The target is a DUF4326 domain-containing protein from Pithoviruses, possibly a single domain of it.

Target sequence: MKFTHGYKPMSSTKVVKIARKNGQVVQDCDVYIGRACYMGGWQLPKSKWANPFSVKECGSAEKAVEKFEEYLLSRDDLIEDIGELKGKILGCWCKKKGYEACHGDVLKKYADMCN

Starting antibody Fv, with heavy (HC) and light (LC) chains each numbered sequentially: VH: EVQLVESGGGLIQPGGSLRLSCVVSGFTLSSKFMSWIRQAPGKGLEWVSVIFLGDLTDYADSVKGRFTISRDSSQNTLYLQMNSLRAEDTAVYYCARRRSESGAWGQGTLVTVSS VL: DIQMTQSPSPLSASVGDRVTITCQASQDYIYQLNWYQQKPGKAPKLLIHDASDLQAGVPSRFSGSGSGTDFTFTISSLQPEDIATYYCQQNPGFMTTFGGGTKVEIK

In silico complex, binder last:
């Protein structure tokens, strides 16, 4: 997107699926936002930004993300810190094949609203 | 020390307008979840409005379209513009930081709407 | 659309009694449920946040418990200074929701 005076919008926050291939990280992140993961060569403690609602419990990724947004807005300690994520690459597992909804998209939405 | 001091209450006729102010000290108002809560004489607590992040806002149905929450971060002041006042708007109005563990509320300012 | 049903209201008890107030939410949320005390002519005072966490300086006779939709506030031994109205509260999404209040009086 371009503005009339050549100014580009500020870079937005990004959500990526972190990945390894042949034992090497091929997609990294600035901030991990997922649950604890110690499999596949990862050493990732649970993030404070993790979605506490699983797809299994909620019946769909869309429902899990919907519950996450309500939860995030009720956790004023988290939402008031959301500016820490602005312009960062957020790493998760939510961008799986077959799933469109990700709690990282909620985090990105609110992070990009910060001044 | 955190302080919230409301002002601008008074006696007004139905259909009138008032602007309430809440001067905040002890924390920076910008991006914080701030609320107006009211209490009619002898009644319970009723949420009125919230502002957070940039200028995202929401309102109770009973005041939507008539009341506007805003803030001036340079003055560290929260406002509630109340238009088309009704007798049922008679209450003590509190400003509060919504963040649960904060517990920060002002002392309240009385608004009386009487014909 | 969250509604909070608080009971009993009102409540009369003797000094030294165990007082129990319940709060039922219309939906099961992983939200912080808070308890406020309000004395006449004063702003509400936060006593308990996140269902069971006492605010600093709050006497240990106050406690909270519960999860999901059912929450309990307890005064283990009622004191004269505990005469007040007590409210439960949650922040579902953008909204703030209060229970109807429980006025506690000494017999």

All structures and binding effects here are model predictions, and experiments might show otherwise.

Problem. Round 1 makes the replacement HC S100G in CDR-H3. How does it compare with the starting design?

Solution. The two rank about level, so the starting design remains the running best. Serine only brushes target D76, and glycine makes no consistent contact. The small hydroxyl side chain seems to contribute little.

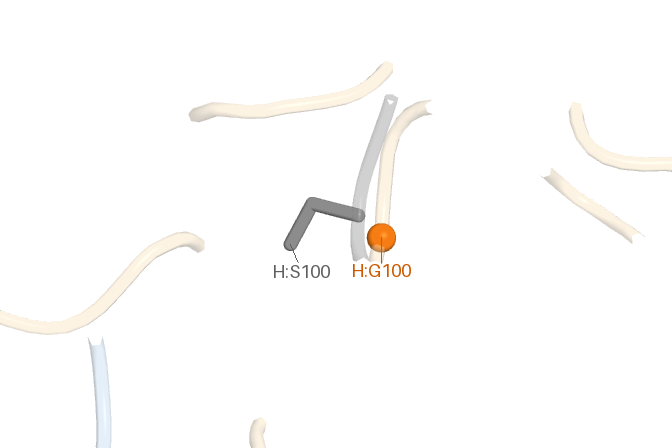
HC S100G, with the old side chain gray, the new one orange, and no target residue (blue in these close-ups) near enough to be drawn. In every panel, a dashed line is a polar contact in that particular model; some don't hold up in repeat predictions, and the text doesn't count them.

Problem. What does HC L56Y, in CDR-H2, do to predicted binding?

Solution. It changes little and is not kept. Leucine rests against target Y110, whereas tyrosine lies against M113 on the same helix, apparently an even trade of hydrophobic contacts. HC E101 also comes near target D77, pairing like charges.

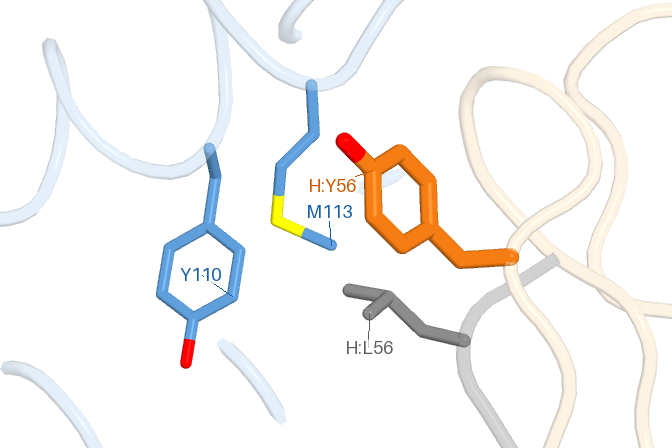
HC L56Y with target Y110 and M113.

Problem. Also in CDR-H2, how does HC L53F fare?

Solution. It ties with the running best, which stands. Leucine meets target Y110 and M113, while phenylalanine meets I82 and C114, and LC Y29 gains contact with target E70. The ring finds other nonpolar partners without evident advantage.

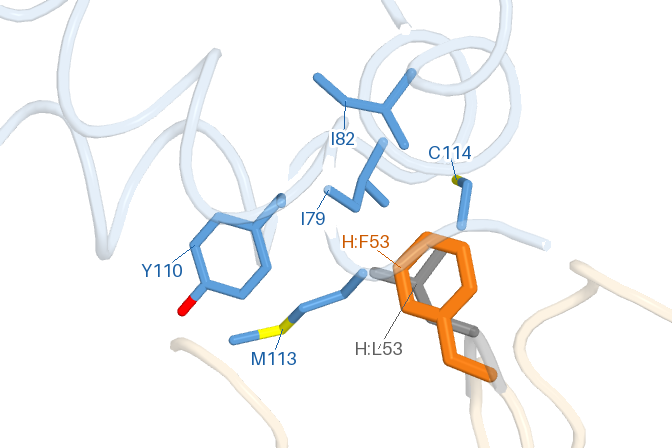
HC L53F with target I79, I82, Y110, M113 and C114.

Problem. LC Y31R puts a positive charge in CDR-L1. What follows?

Solution. The modelled interaction is essentially unchanged, and tyrosine stays. It hydrogen-bonds to target E70 and lies against E70 and S74, whereas arginine finds no lasting partner. Losing these contacts costs little, which suggests they are dispensable.

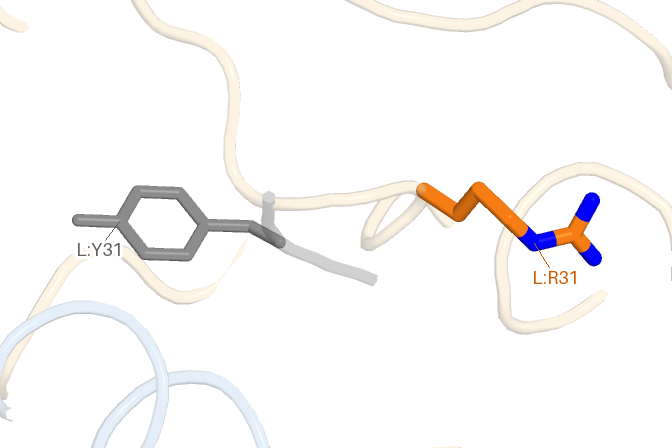
LC Y31R, with the old binder superimposed on the new pose and no target residue near enough to show.

Problem. How does the design respond to HC F52L in CDR-H2?

Solution. Its rank hardly moves, so the replacement is dropped. Phenylalanine sits against target Y110, while leucine only grazes L73, and LC Y29 again reaches target E70. The aromatic pairing appears unnecessary.

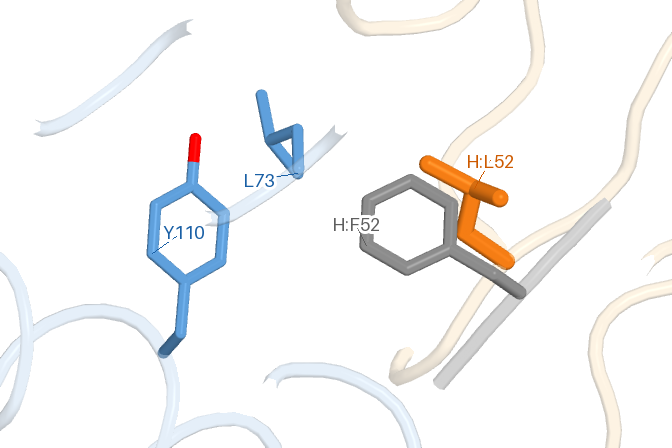
HC F52L with target L73 and Y110.

Problem. Round 6 tries LC G93I in CDR-L3. Where does it rank?

Solution. It ranks worse, and glycine is retained. Glycine lightly touches target E70 and L73, and isoleucine keeps only the faint L73 contact. So small a difference explains little. Possibly a bulky, β-branched residue restricts a loop shape that glycine allows.

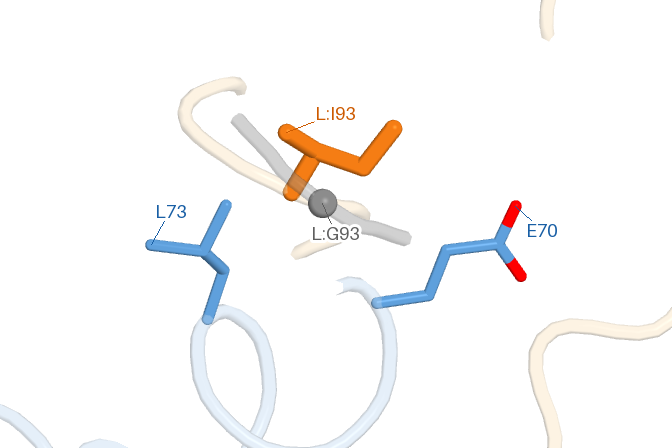
LC G93I with target E70 and L73.

Problem. What happens when HC S100F places an aromatic ring in CDR-H3?

Solution. The design scores on a par with the running best and is set aside. Serine's light touch on target D76 disappears and the ring finds no stable contact, although HC R98 now leans on D76. Like glycine, phenylalanine suggests that this side chain matters little.

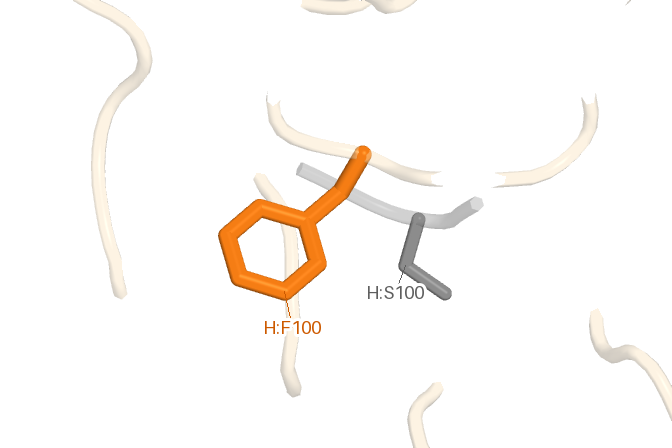
HC S100F, with no target residue within drawing range.

Problem. HC K32L removes a positive charge from CDR-H1. What is the effect?

Solution. Predicted binding holds steady, and lysine stays. Both side chains lie against target E80. Lysine forms no salt bridge there, so leucine can probably stand in for its hydrocarbon stem.

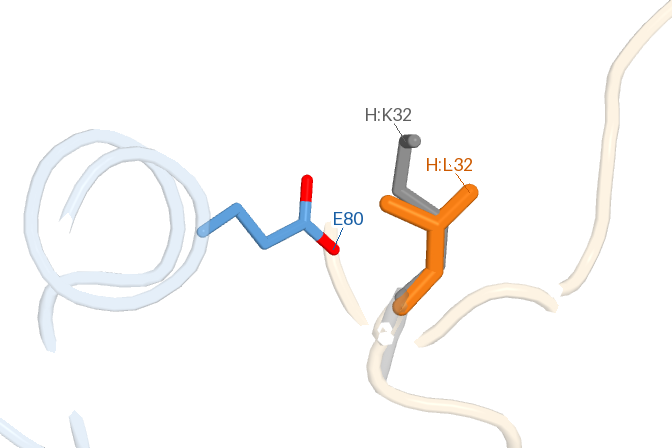
HC K32L with target E80.

Problem. How does HC L53V, a shorter branched side chain in CDR-H2, compare?

Solution. It ranks alongside the running best without displacing it. Valine keeps target M113 and exchanges Y110 for C114. With leucine, phenylalanine and valine performing alike, this hydrophobic patch seems tolerant of size.

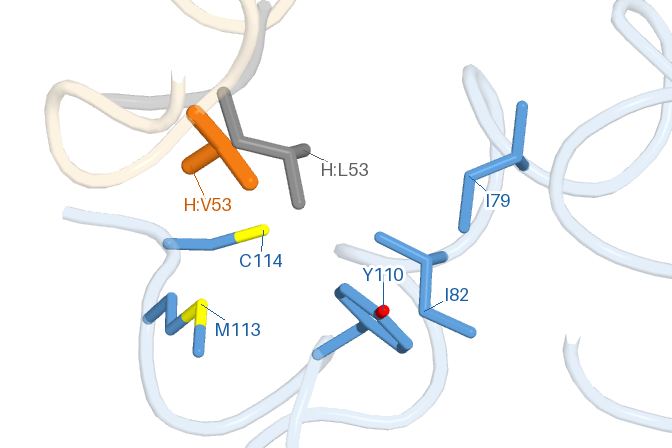
HC L53V with target I79, I82, Y110, M113 and C114.

Problem. Round 10 adds a hydroxyl to CDR-H1 through HC F33Y. What is the result?

Solution. The replacement is predicted to strengthen binding and joins the running best. Tyrosine preserves phenylalanine's contacts with target D76 and I79 and its backbone hydrogen bond to E80. It also touches L73 and hydrogen-bonds to that residue's backbone, plausibly the advantage over phenylalanine. LC Y29 gains target E70 too, but that brought no improvement in rounds 3 and 5.

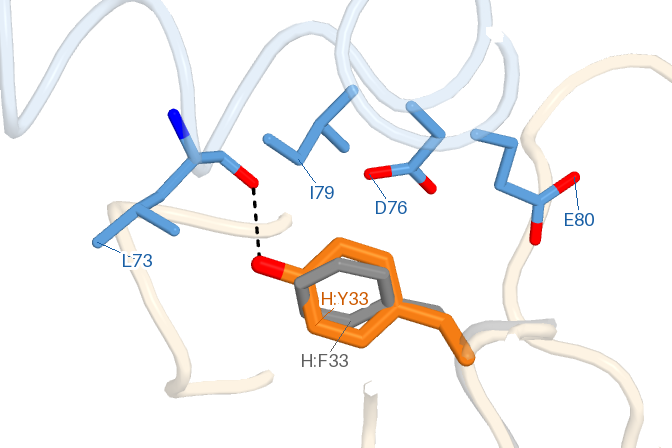
HC F33Y with target L73, D76, I79 and E80.

Problem. With HC Y33 in place, how does HC R99Y in CDR-H3 fare?

Solution. The modelled interaction gets weaker, so arginine stays. It lies along target D76 and D77 and forms a salt bridge with E80, while tyrosine keeps only D76. LC Y29 also loses target E70. A neutral ring probably suits this acidic stretch of helix less well than a positive charge.

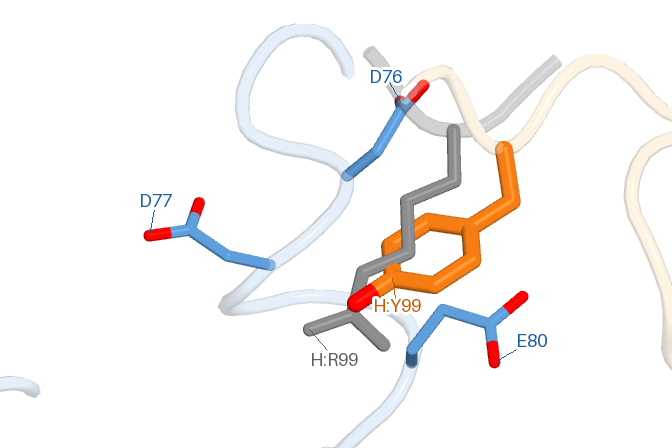
HC R99Y with target D76, D77 and E80.

Problem. What comes of exchanging a ring for an aliphatic side chain with LC F94L in CDR-L3?

Solution. The design scores above the running best and takes its place. Both residues rest on target L73, and elsewhere HC L56 loses contact with target M113, so the contacts do not explain the gain. Leucine may simply fit L73 more comfortably.

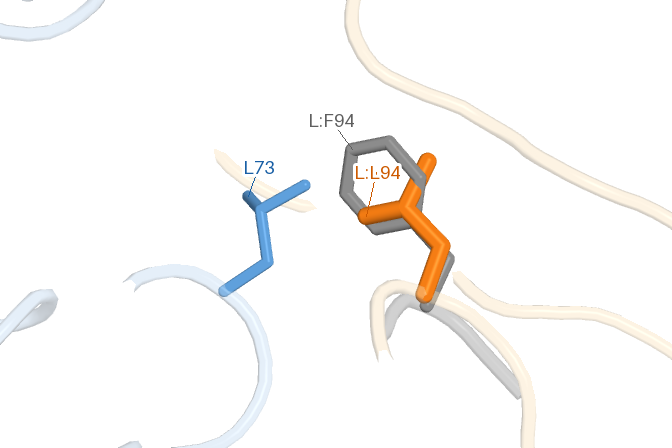
LC F94L with target L73.

Problem. The running best now carries HC Y33 and LC L94. What does HC R99Y do in this setting?

Solution. It scores below the running best and is discarded. This time tyrosine keeps arginine's close contacts with target D76, D77 and E80, but it cannot form the E80 salt bridge. That loss is common to both attempts, pointing to charge as the likely cause.

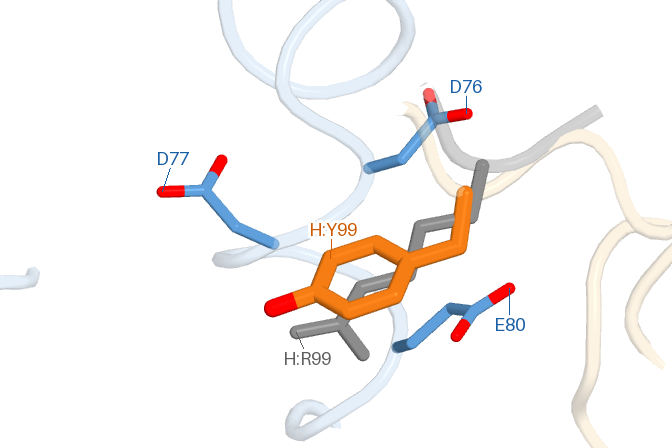
HC R99Y in the updated design, with target D76, D77 and E80.

Problem. How does the polar replacement HC S100N in CDR-H3 rank?

Solution. It comes out roughly even and is not carried forward. Serine has no persistent contact in this design, while asparagine's backbone hydrogen-bonds to target D76. HC R99 meanwhile fits less closely against target E80, which may offset the new bond.

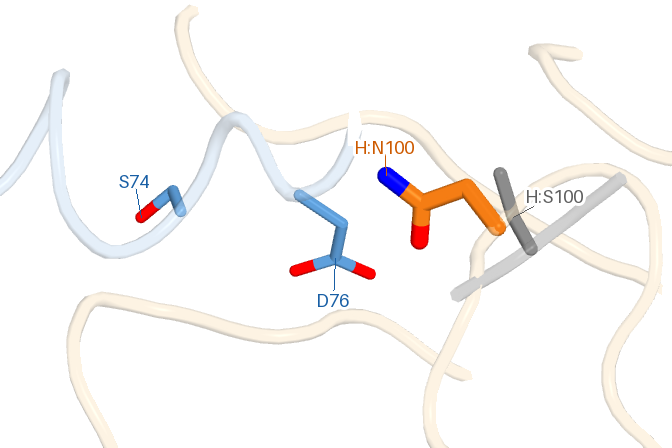
HC S100N with target S74 and D76.

Problem. HC Y33A cuts a CDR-H1 side chain back to a methyl group. What happens?

Solution. The rank is much the same, and tyrosine stays. Its hydrogen bonds to target L73 and E80 and its I79 contact vanish, leaving alanine just grazing D76. Neighbours rearrange: HC K32 meets target E80, HC F52 moves from E80 to L73, and HC L53 reaches I79. HC L56 loses target Y110, and LC N91 loses its backbone hydrogen bond to target S74. The new contacts may compensate, so tyrosine outranks phenylalanine without being indispensable.

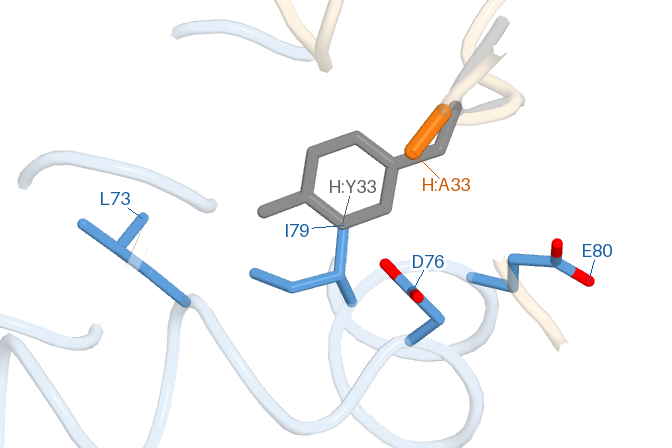
HC Y33A with target L73, D76, I79 and E80.

Problem. What does the hydrophobic replacement LC Q32L do in CDR-L1?

Solution. It leaves predicted binding about where it was and is not adopted. Glutamine only skims target R75 and D77, and leucine makes no sustained contact. Neither seems to carry much of the interface.

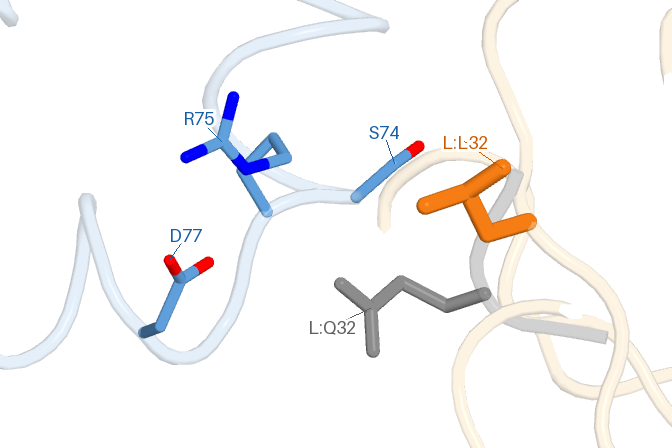
LC Q32L with target S74, R75 and D77.

Problem. LC Y29F removes a hydroxyl from CDR-L1. How does the design compare?

Solution. It scores level with the running best, which is retained. Either ring lies against target E70, so the hydroxyl appears to add little.

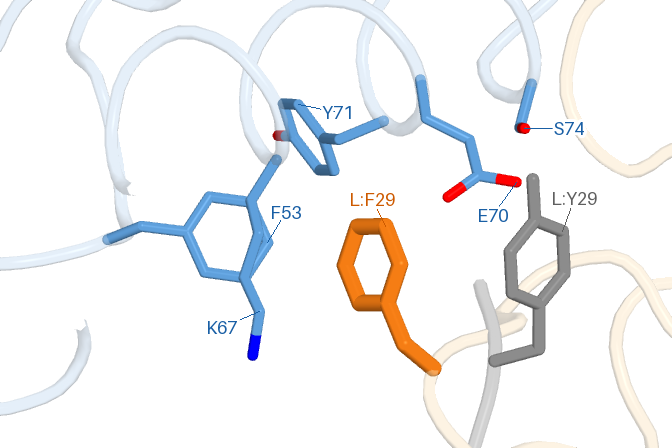
LC Y29F with target F53, K67, E70, Y71 and S74.

The overall best design carries HC F33Y and LC F94L. It ranks far better than the start, and its predicted interface is moderately confident.

Final sequence: VH: EVQLVESGGGLIQPGGSLRLSCVVSGFTLSSKYMSWIRQAPGKGLEWVSVIFLGDLTDYADSVKGRFTISRDSSQNTLYLQMNSLRAEDTAVYYCARRRSESGAWGQGTLVTVSS VL: DIQMTQSPSPLSASVGDRVTITCQASQDYIYQLNWYQQKPGKAPKLLIHDASDLQAGVPSRFSGSGSGTDFTFTISSLQPEDIATYYCQQNPGLMTTFGGGTKVEIK

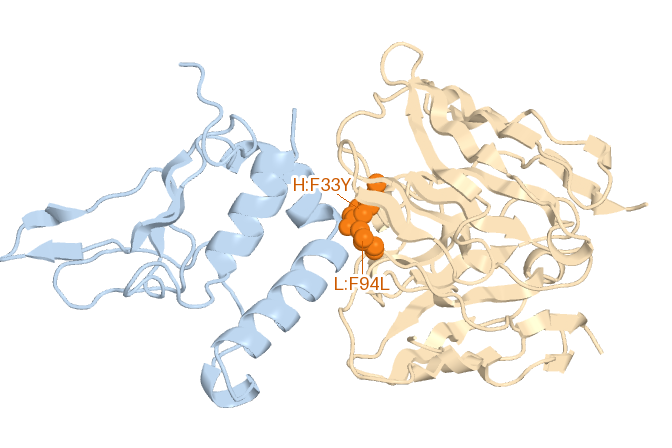
The final complex, with the target pale blue, the binder pale orange and the side chains that differ from the start as orange spheres.

The predictions favor positive charge facing the target's acidic helical residues. HC R97 and HC R99 form salt bridges with target E80, while HC R98 pairs with D76 and hydrogen-bonds to the L73 backbone. Of these arginines, only HC R99 is tested by replacement.

Around target L73, they favor leucine over phenylalanine at LC 94, and tyrosine over phenylalanine at HC 33, although alanine is tolerated there. They also favor keeping LC G93, whose backbone, like that of LC N91, hydrogen-bonds to target S74.

Hydrophobic residues at HC 52, 53 and 56 cover target I79, Y110, M113 and C114, with latitude in size, while LC I30 meets target F53 and Y71. The replacements tried at HC 32, HC 100, LC 29, LC 31 and LC 32 make little difference. What the predictions advise against is bulk such as isoleucine at LC 93, and trading the positive charge at HC 99 for a neutral ring.